# Reading a minibinder's interface with ribosomal protein L30

The surface covered by this binder ran across helices, strands and loops of archaeal 50S ribosomal protein L30, a component of the large ribosomal subunit. It mixed methionines and other nonpolar side chains with charged and polar ones. An 85-residue minibinder lay against it, using its second and third helices.

Target sequence: MIAVILVRGTIGASQKVVDTLGMMRLKRKNVCIVIENTRSNMGMIQKVKDYITWGEVDETTVKSLIEKRSEKNPDNPSRTKPYFRLNAPRKGFGRKGIKVFFNKRGALGYRGEKINDLIMRML

Starting binder: SEEEMRREIERLIEEIRRKLEEIRRKAEGKGEKDRKFYLKFIIFARQYIEDIRRDMRRGNGYQFPLRNARNALALVNFILRLVNQ

Co-folded model of the target and the binder:
């Protein structure tokens, strides 16, 4: 399983990017989804790579997401949402900010298992 | 074809429902904290199914709800492995 988090706003993004994020249910900053690592899902991630961070999520983190975030829908409790609204992360996303890739000490793109630390700081 | 995708989504939803019932039964043998977690997950997964069915009714084809059904089943399989530990 992988987790994907929207880390920056979409002002100035192409319509293709906005549409892809909408299909992923990533319409607000700090929203997280948990999806299977498939070729189709990787294709969508590639299209929006400049706006998201992602990595391999473990069992403990998935349990924490479900326990702490699956009950928070006060505005419309009858609507099903396959996503988790998270807080801004304690200690931030990365030294270089939200417009720089993780491998260059920023927030964006693939971070591997370090996605689990990020999610725990956003709970 | 669209009819093939629709049938596959229904098959996936049925498989999810069977596995949620297995999770429910296995959770009965767990401690109270664990039972509460698995019940919360079952509620979450039922809401996921309703979202998939809602998307099928929108008339925008079946590719989107099919992807979501596959993602839902993958998550259900993940939780089913936890309850079996």
């Amino acid at each position: 399983m992988i987790a994907v988090i929207l880390v920056r706003g979409t002002i100035g993004a192409s319509q293709k990017v906005v549409d892809t994020l909408g299909m992923m249910r990533l319409k607000r900053k700090n929203v997280c989804i948990v999806i299977e690592n498939t070729r189709s899902n990787m294709g969508m991630i590639q299209k929006v790579k400049d706006y998201i961070t992602w990595g391999e999520v473990d069992e403990t983190t998935v349990k924490s997401l479900i326990e702490k975030r699956s009950e928070k829908n006060p505005d419309n409790p009858s609507r099903t949402k396959p996503y988790f609204r998270l807080n801004a992360p304690r200690k931030g996303f990365g030294r270089k900010g939200i417009k720089v890739f993780f491998n260059k000490r920023g927030a964006l793109g693939y971070r591997g298992e370090k996605i689990n630390d990020l999610i725990m700081r956003m709970l | 074809s669209e009819e093939e995708m629709r049938r596959e989504i229904e098959r996936l939803i049925e498989e999810i429902r069977r596995k949620l019932e297995e999770i429910r039964r296995k959770a009965e043998g767990k401690g109270e904290k664990d039972r509460k977690f698995y019940l919360k997950f079952i509620i979450f997964a039922r809401q996921y199914i309703e979202d998939i069915r809602r998307d099928m009714r929108r008339g925008n084809g079946y590719q989107f709800p099919l992807r979501n059904a596959r993602n839902a089943l993958a998550l259900v399989n993940f939780i089913l492995r936890l309850v079996n530990q």

All structures here were computer models, and every effect on binding was predicted from them rather than measured. A script chose the changes, making each mutant from the best design so far, the incumbent. A mutant's changes were carried forward only if it became the new incumbent.

## The middle of helix 3

The binder change N71->T made the modelled interface deteriorate. Asparagine had rested against the target's I35 and hydrogen-bonded to its N41. Threonine kept the I35 contact but lost the bond, perhaps because its hydroxyl sits too close to the backbone to reach. Salt bridges that appeared between the binder's D51 and D55 and the target's R79 did not make up the difference.

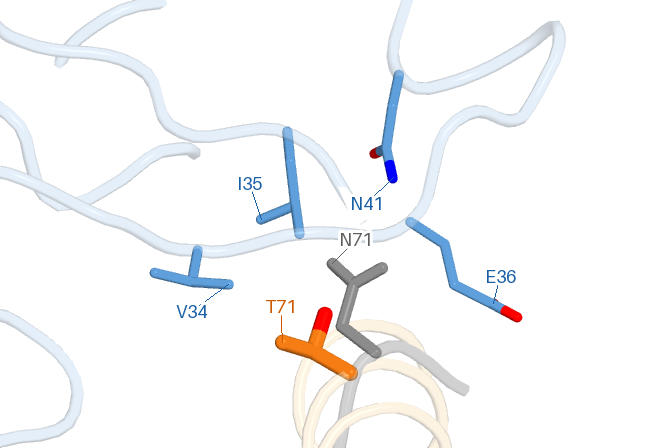
N71->T beside the target's V34, I35, E36 and N41, with the old side chain in gray, the new one in orange and target residues in blue. Throughout, dashed lines are the polar contacts of just the one model drawn; some don't hold up in repeat predictions, and the text doesn't count them.

Next door, R70->H left predicted binding about the same. Both arginine and histidine only grazed the target's E36, so there was apparently little to gain or lose. The starting design remained the incumbent.

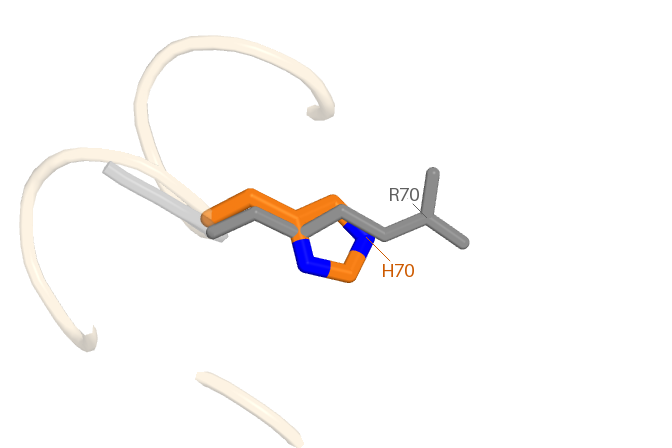
R70->H, with no target residue near enough to be drawn.

## The aromatic face of helix 2

A mutant combining F37->G and F44->L was predicted to bind far worse. The binder's F37 had lain across the target's K63, I66 and E67, while F44 met the target's F84. With both rings gone, the model could not place the binder reliably. Glycine removes a side chain entirely and tends to destabilize helices, and leucine offers less surface than phenylalanine, but the blame could not be divided between them.

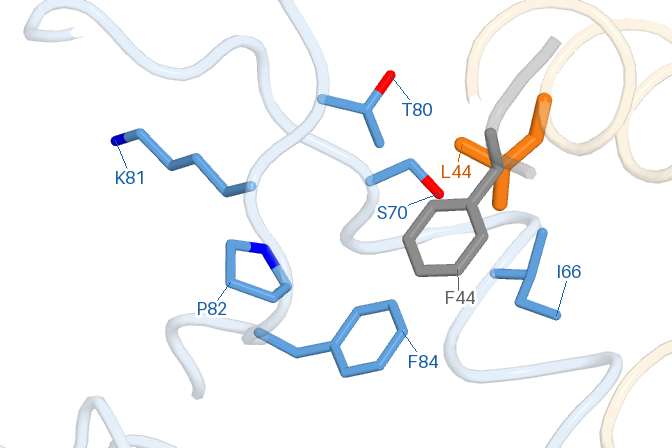
F44->L among the target's I66, S70, T80, K81, P82 and F84.

On its own, F37->L was expected to enhance affinity. Leucine touched the same target residues, K63, I66 and E67, so the contacts did not explain the gain. It may have fitted more comfortably against the isoleucine and the hydrocarbon stems of the charged residues, and it is a good helix former. This mutant became the incumbent.

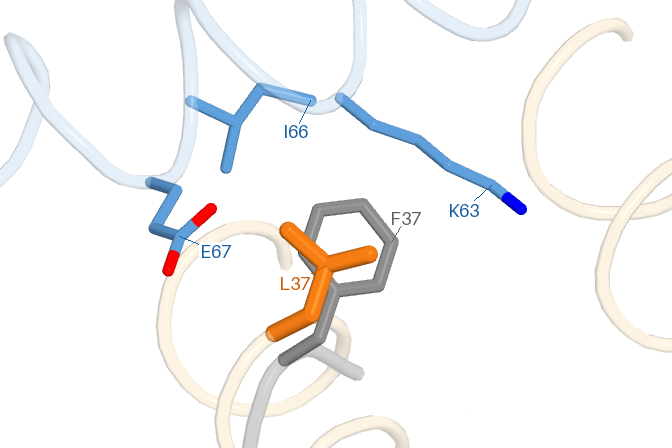
F37->L against the target's K63, I66 and E67.

## Around the target's R25 and E36

Pairing D51->I with N71->T was expected to reduce affinity sharply. In the incumbent, D51 on helix 2 formed a salt bridge with the target's R25 and leaned on its P82, while N71 bonded to the target's N41. No trustworthy bound arrangement emerged for the mutant. Isoleucine cannot pair with a charge, which plausibly added to the cost already seen for threonine, though it was never tested alone.

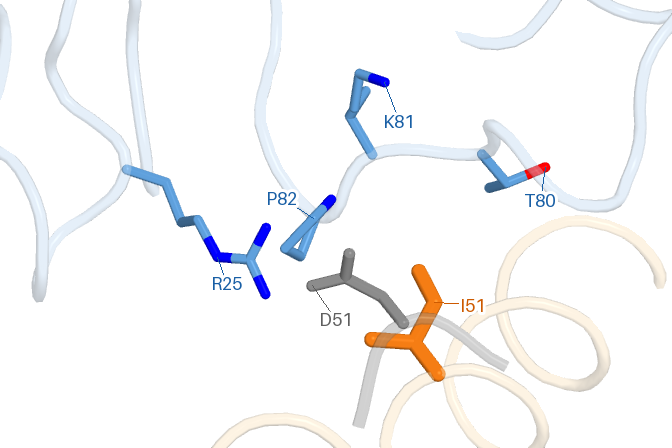
D51->I near the target's R25, T80, K81 and P82.

With A74->S on helix 3, the binder was predicted to bind worse. Serine preserved alanine's contacts with the target's M1 and E36 and even added a hydrogen bond to E36, while the binder's R67 lost one to the target's S40. A hydroxyl beside methionine may cost more in shed water than its new bond returns, and serine is less suited to a helix than alanine.

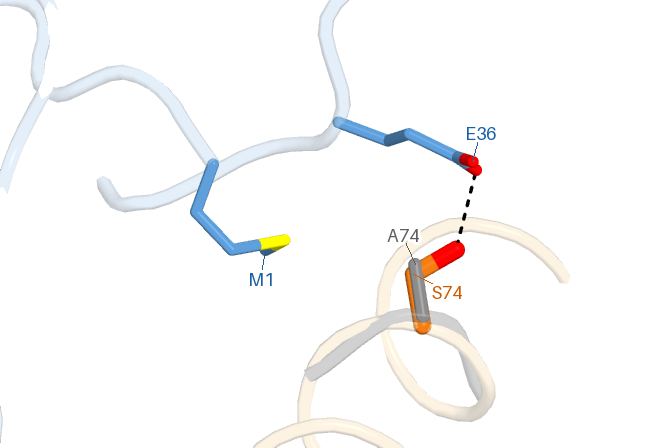
A74->S next to the target's M1 and E36.

The modelled interface deteriorated greatly with D51->K. Lysine still touched the target's P82, but it put a positive charge beside R25, where aspartate had made a salt bridge. Elsewhere, the binder's R54 gained a contact with the target's S78, and its R67 lost the bond to S40. Both replacements for D51 had removed the negative charge, suggesting that the target's R25 needed an acidic partner here.

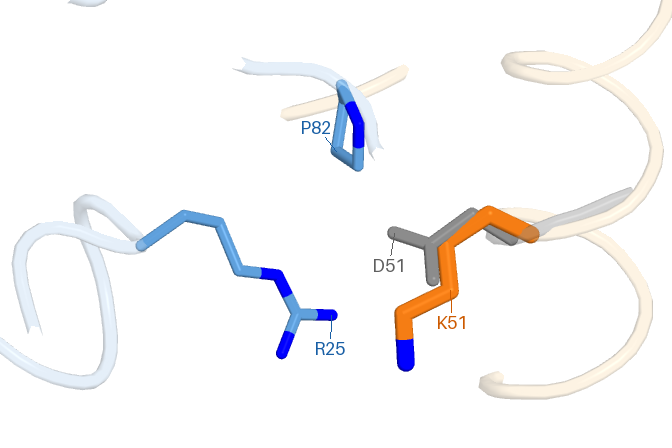
D51->K beside the target's R25 and P82.

F64->I, on helix 3, had no clear effect on predicted affinity. Phenylalanine had touched the target's M23 and R25, whereas isoleucine reached only M23. The ring's contact with R25 therefore seemed dispensable, but the incumbent stayed in place.

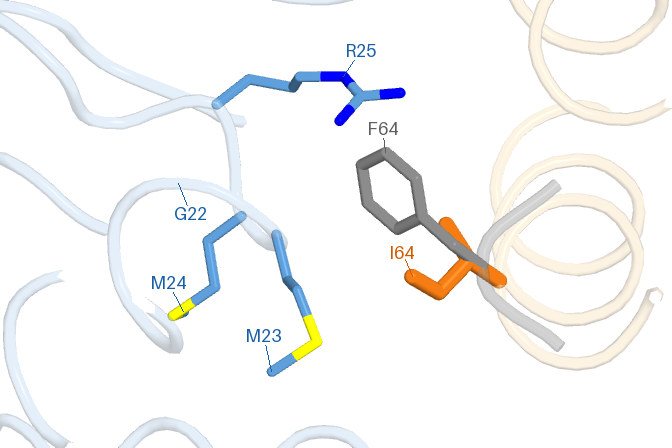
F64->I alongside the target's G22, M23, M24 and R25.

Together, F64->E and Q85->I were expected to reduce affinity. Glutamate touched the target's M23 but lost the R25 contact and formed no salt bridge in its place. At the binder's C-terminus, Q85 had skimmed the target's E59, while isoleucine found no lasting partner. An unpaired charge against methionine could have been costly, although neither change was isolated.

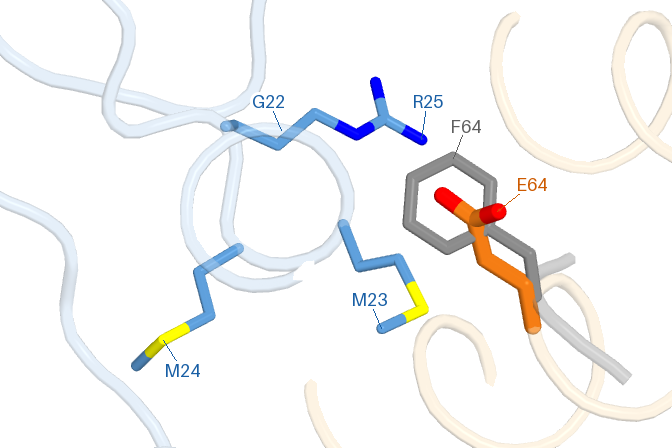
F64->E alongside the target's G22, M23, M24 and R25.

## The patch around the target's M1

After F78->R, the binder was predicted to bind much worse. This helix 3 phenylalanine had nestled among the target's M1, E59 and V62, and the arginine mutant could not be positioned with any certainty. The nearby glutamate might look like a partner for arginine, but methionine and valine probably made the site better suited to a broad nonpolar ring.

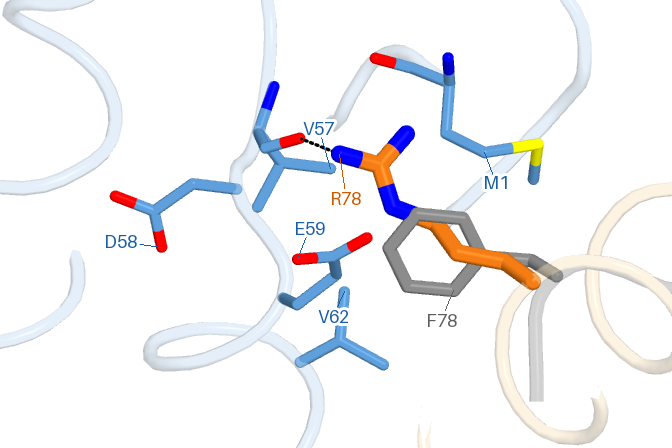
F78->R among the target's M1, V57, D58, E59 and V62.

One helical turn away, L75->Q caused the modelled interface to deteriorate severely. Leucine had pressed against the target's M1, and with glutamine the model found no dependable way to seat the binder. Glutamine is similar in size, so burying its polar amide was the likely problem.

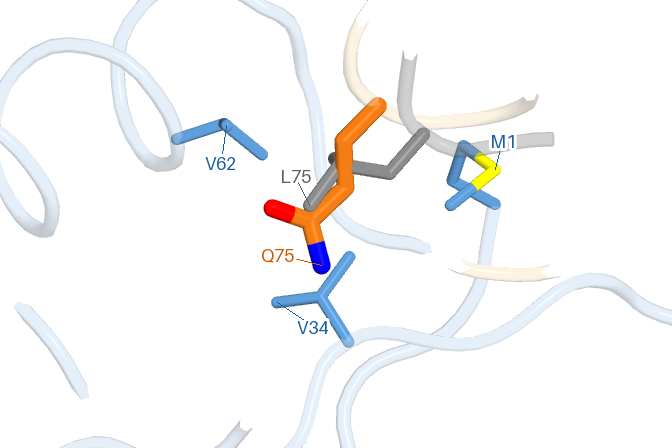
L75->Q near the target's M1, V34 and V62.

L75->K was expected to reduce affinity by a wide margin too. Again, leucine's contact with the target's M1 gave way to an uncertain placement of the whole binder. Lysine's long hydrocarbon stem apparently could not offset its charged tip. The neutral and charged replacements both pointed to a need for a nonpolar side chain.

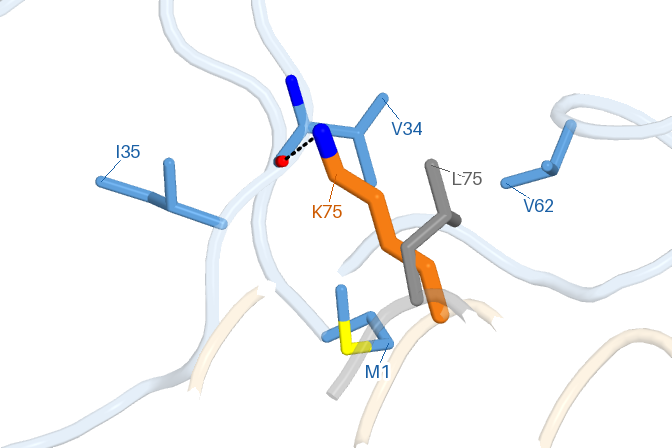
L75->K near the target's M1, V34, I35 and V62.

## From the target's T80 loop to M23 and N41

The modelled interface improved with Q47->A on helix 2. In the incumbent, glutamine had touched the target's P77 and T80 and hydrogen-bonded to the backbone of P77. Alanine kept only the T80 contact, but the binder's F44 now reached the target's Y83. The smaller side chain may have let the helix settle better against this loop, outweighing the lost bond. The new incumbent carried both L37 and A47.

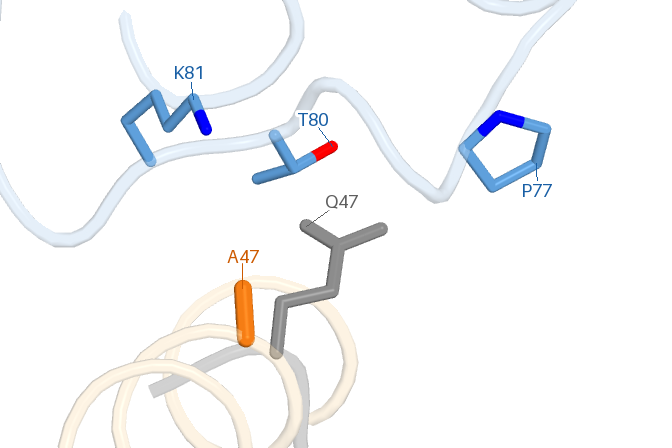
Q47->A beside the target's P77, T80 and K81.

Lengthening the binder's asparagine through N71->Q gave a mutant predicted to bind worse. Glutamine retained both the contact with the target's I35 and the hydrogen bond to N41, though the binder's F44 lost touch with Y83. The local contacts offered no explanation, but the extra methylene may have nudged the binder out of position. Taken with the threonine result, this suggested that both asparagine's amide and its length mattered.

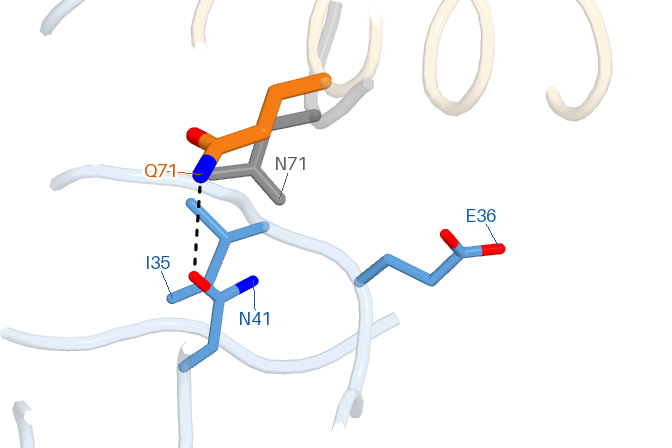
N71->Q beside the target's I35, E36 and N41.

A mutant with E50->R and F64->N was predicted to bind better. On helix 2, E50 had made no persistent contact, and arginine only brushed the target's S78 and T80. Asparagine at position 64 kept phenylalanine's contact with the target's M23 and added a hydrogen bond to that residue's backbone. The binder's R67 gave up its bond to S40 and bonded to the target's M23 backbone and N41, while A47 gained a contact with the target's K81.

A short, neutral amide can donate a hydrogen bond to a backbone, which isoleucine and glutamate side chains cannot. That offered a plausible reason for the gain, but neither change could be credited separately. Both passed into the new incumbent.

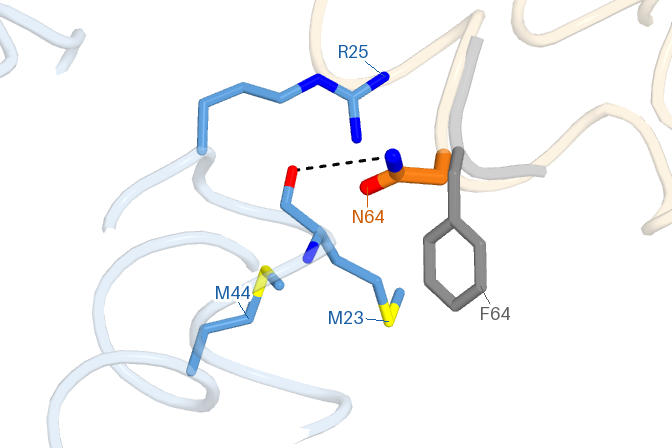
F64->N near the target's M23, R25 and M44.

R67->F, on helix 3, made the modelled interface deteriorate. Arginine had rested on the target's M44 while bonding to N41 and the M23 backbone. Phenylalanine touched M23, M24 and M44 but could make neither bond. The binder's N64 also lost its backbone bond, and its A74 lost contact with the target's M1. Even among methionines, added nonpolar contact apparently could not replace this polar network.

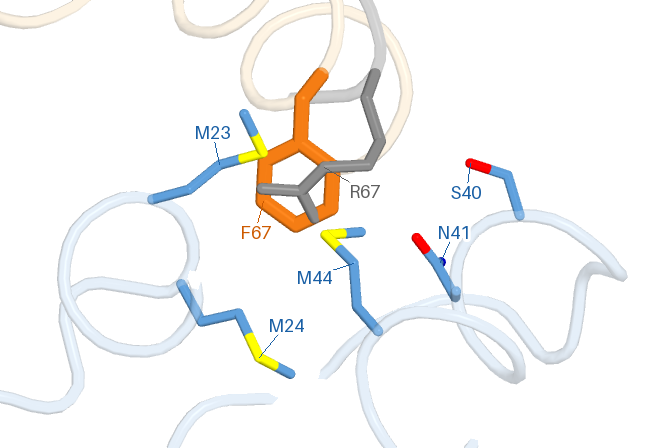
R67->F among the target's M23, M24, S40, N41 and M44.

## What this surface wants from a binder

The best design carried F37->L, Q47->A, E50->R and F64->N. Its interface was modelled with confidence, and it was predicted to bind far better than the starting design.

Final binder: SEEEMRREIERLIEEIRRKLEEIRRKAEGKGEKDRKLYLKFIIFARAYIRDIRRDMRRGNGYQNPLRNARNALALVNFILRLVNQ

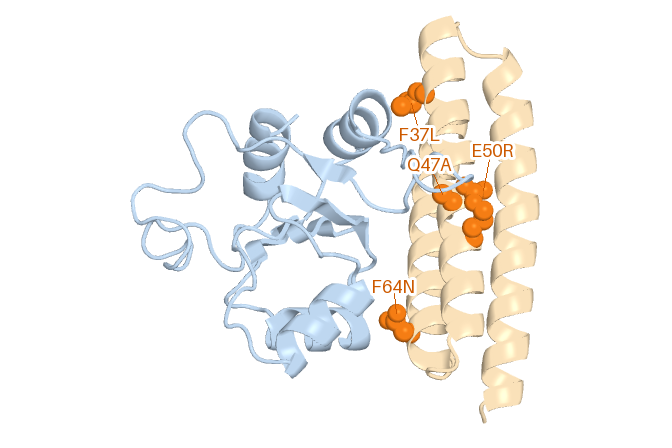
The whole final complex, with the target in pale blue, the binder in pale orange and side chains that differ from the start as orange spheres.

The predictions favored nonpolar side chains at binder positions 75 and 78, with leucine and phenylalanine covering the target's M1 and alanine beside them at 74. On helix 2, they favored leucine at 37, against the target's I66, and a small alanine at 47. The binder's F44 lay along the target's P82, Y83 and F84, though its role was never tested alone.

The favored polar groups were specific: aspartate at binder position 51 for the target's R25, asparagine at 71 for N41, and arginine at 67 for N41 and the M23 backbone. Asparagine at 64 was favored in combination with arginine at 50, while position 70 tolerated histidine.

The models argued against polar or charged replacements at 74, 75 and 78, a positive charge at 51, and removing the rings at 37 and 44 together for glycine and leucine. They also disfavored shortening or lengthening N71 and trading R67's hydrogen bonds for an aromatic ring.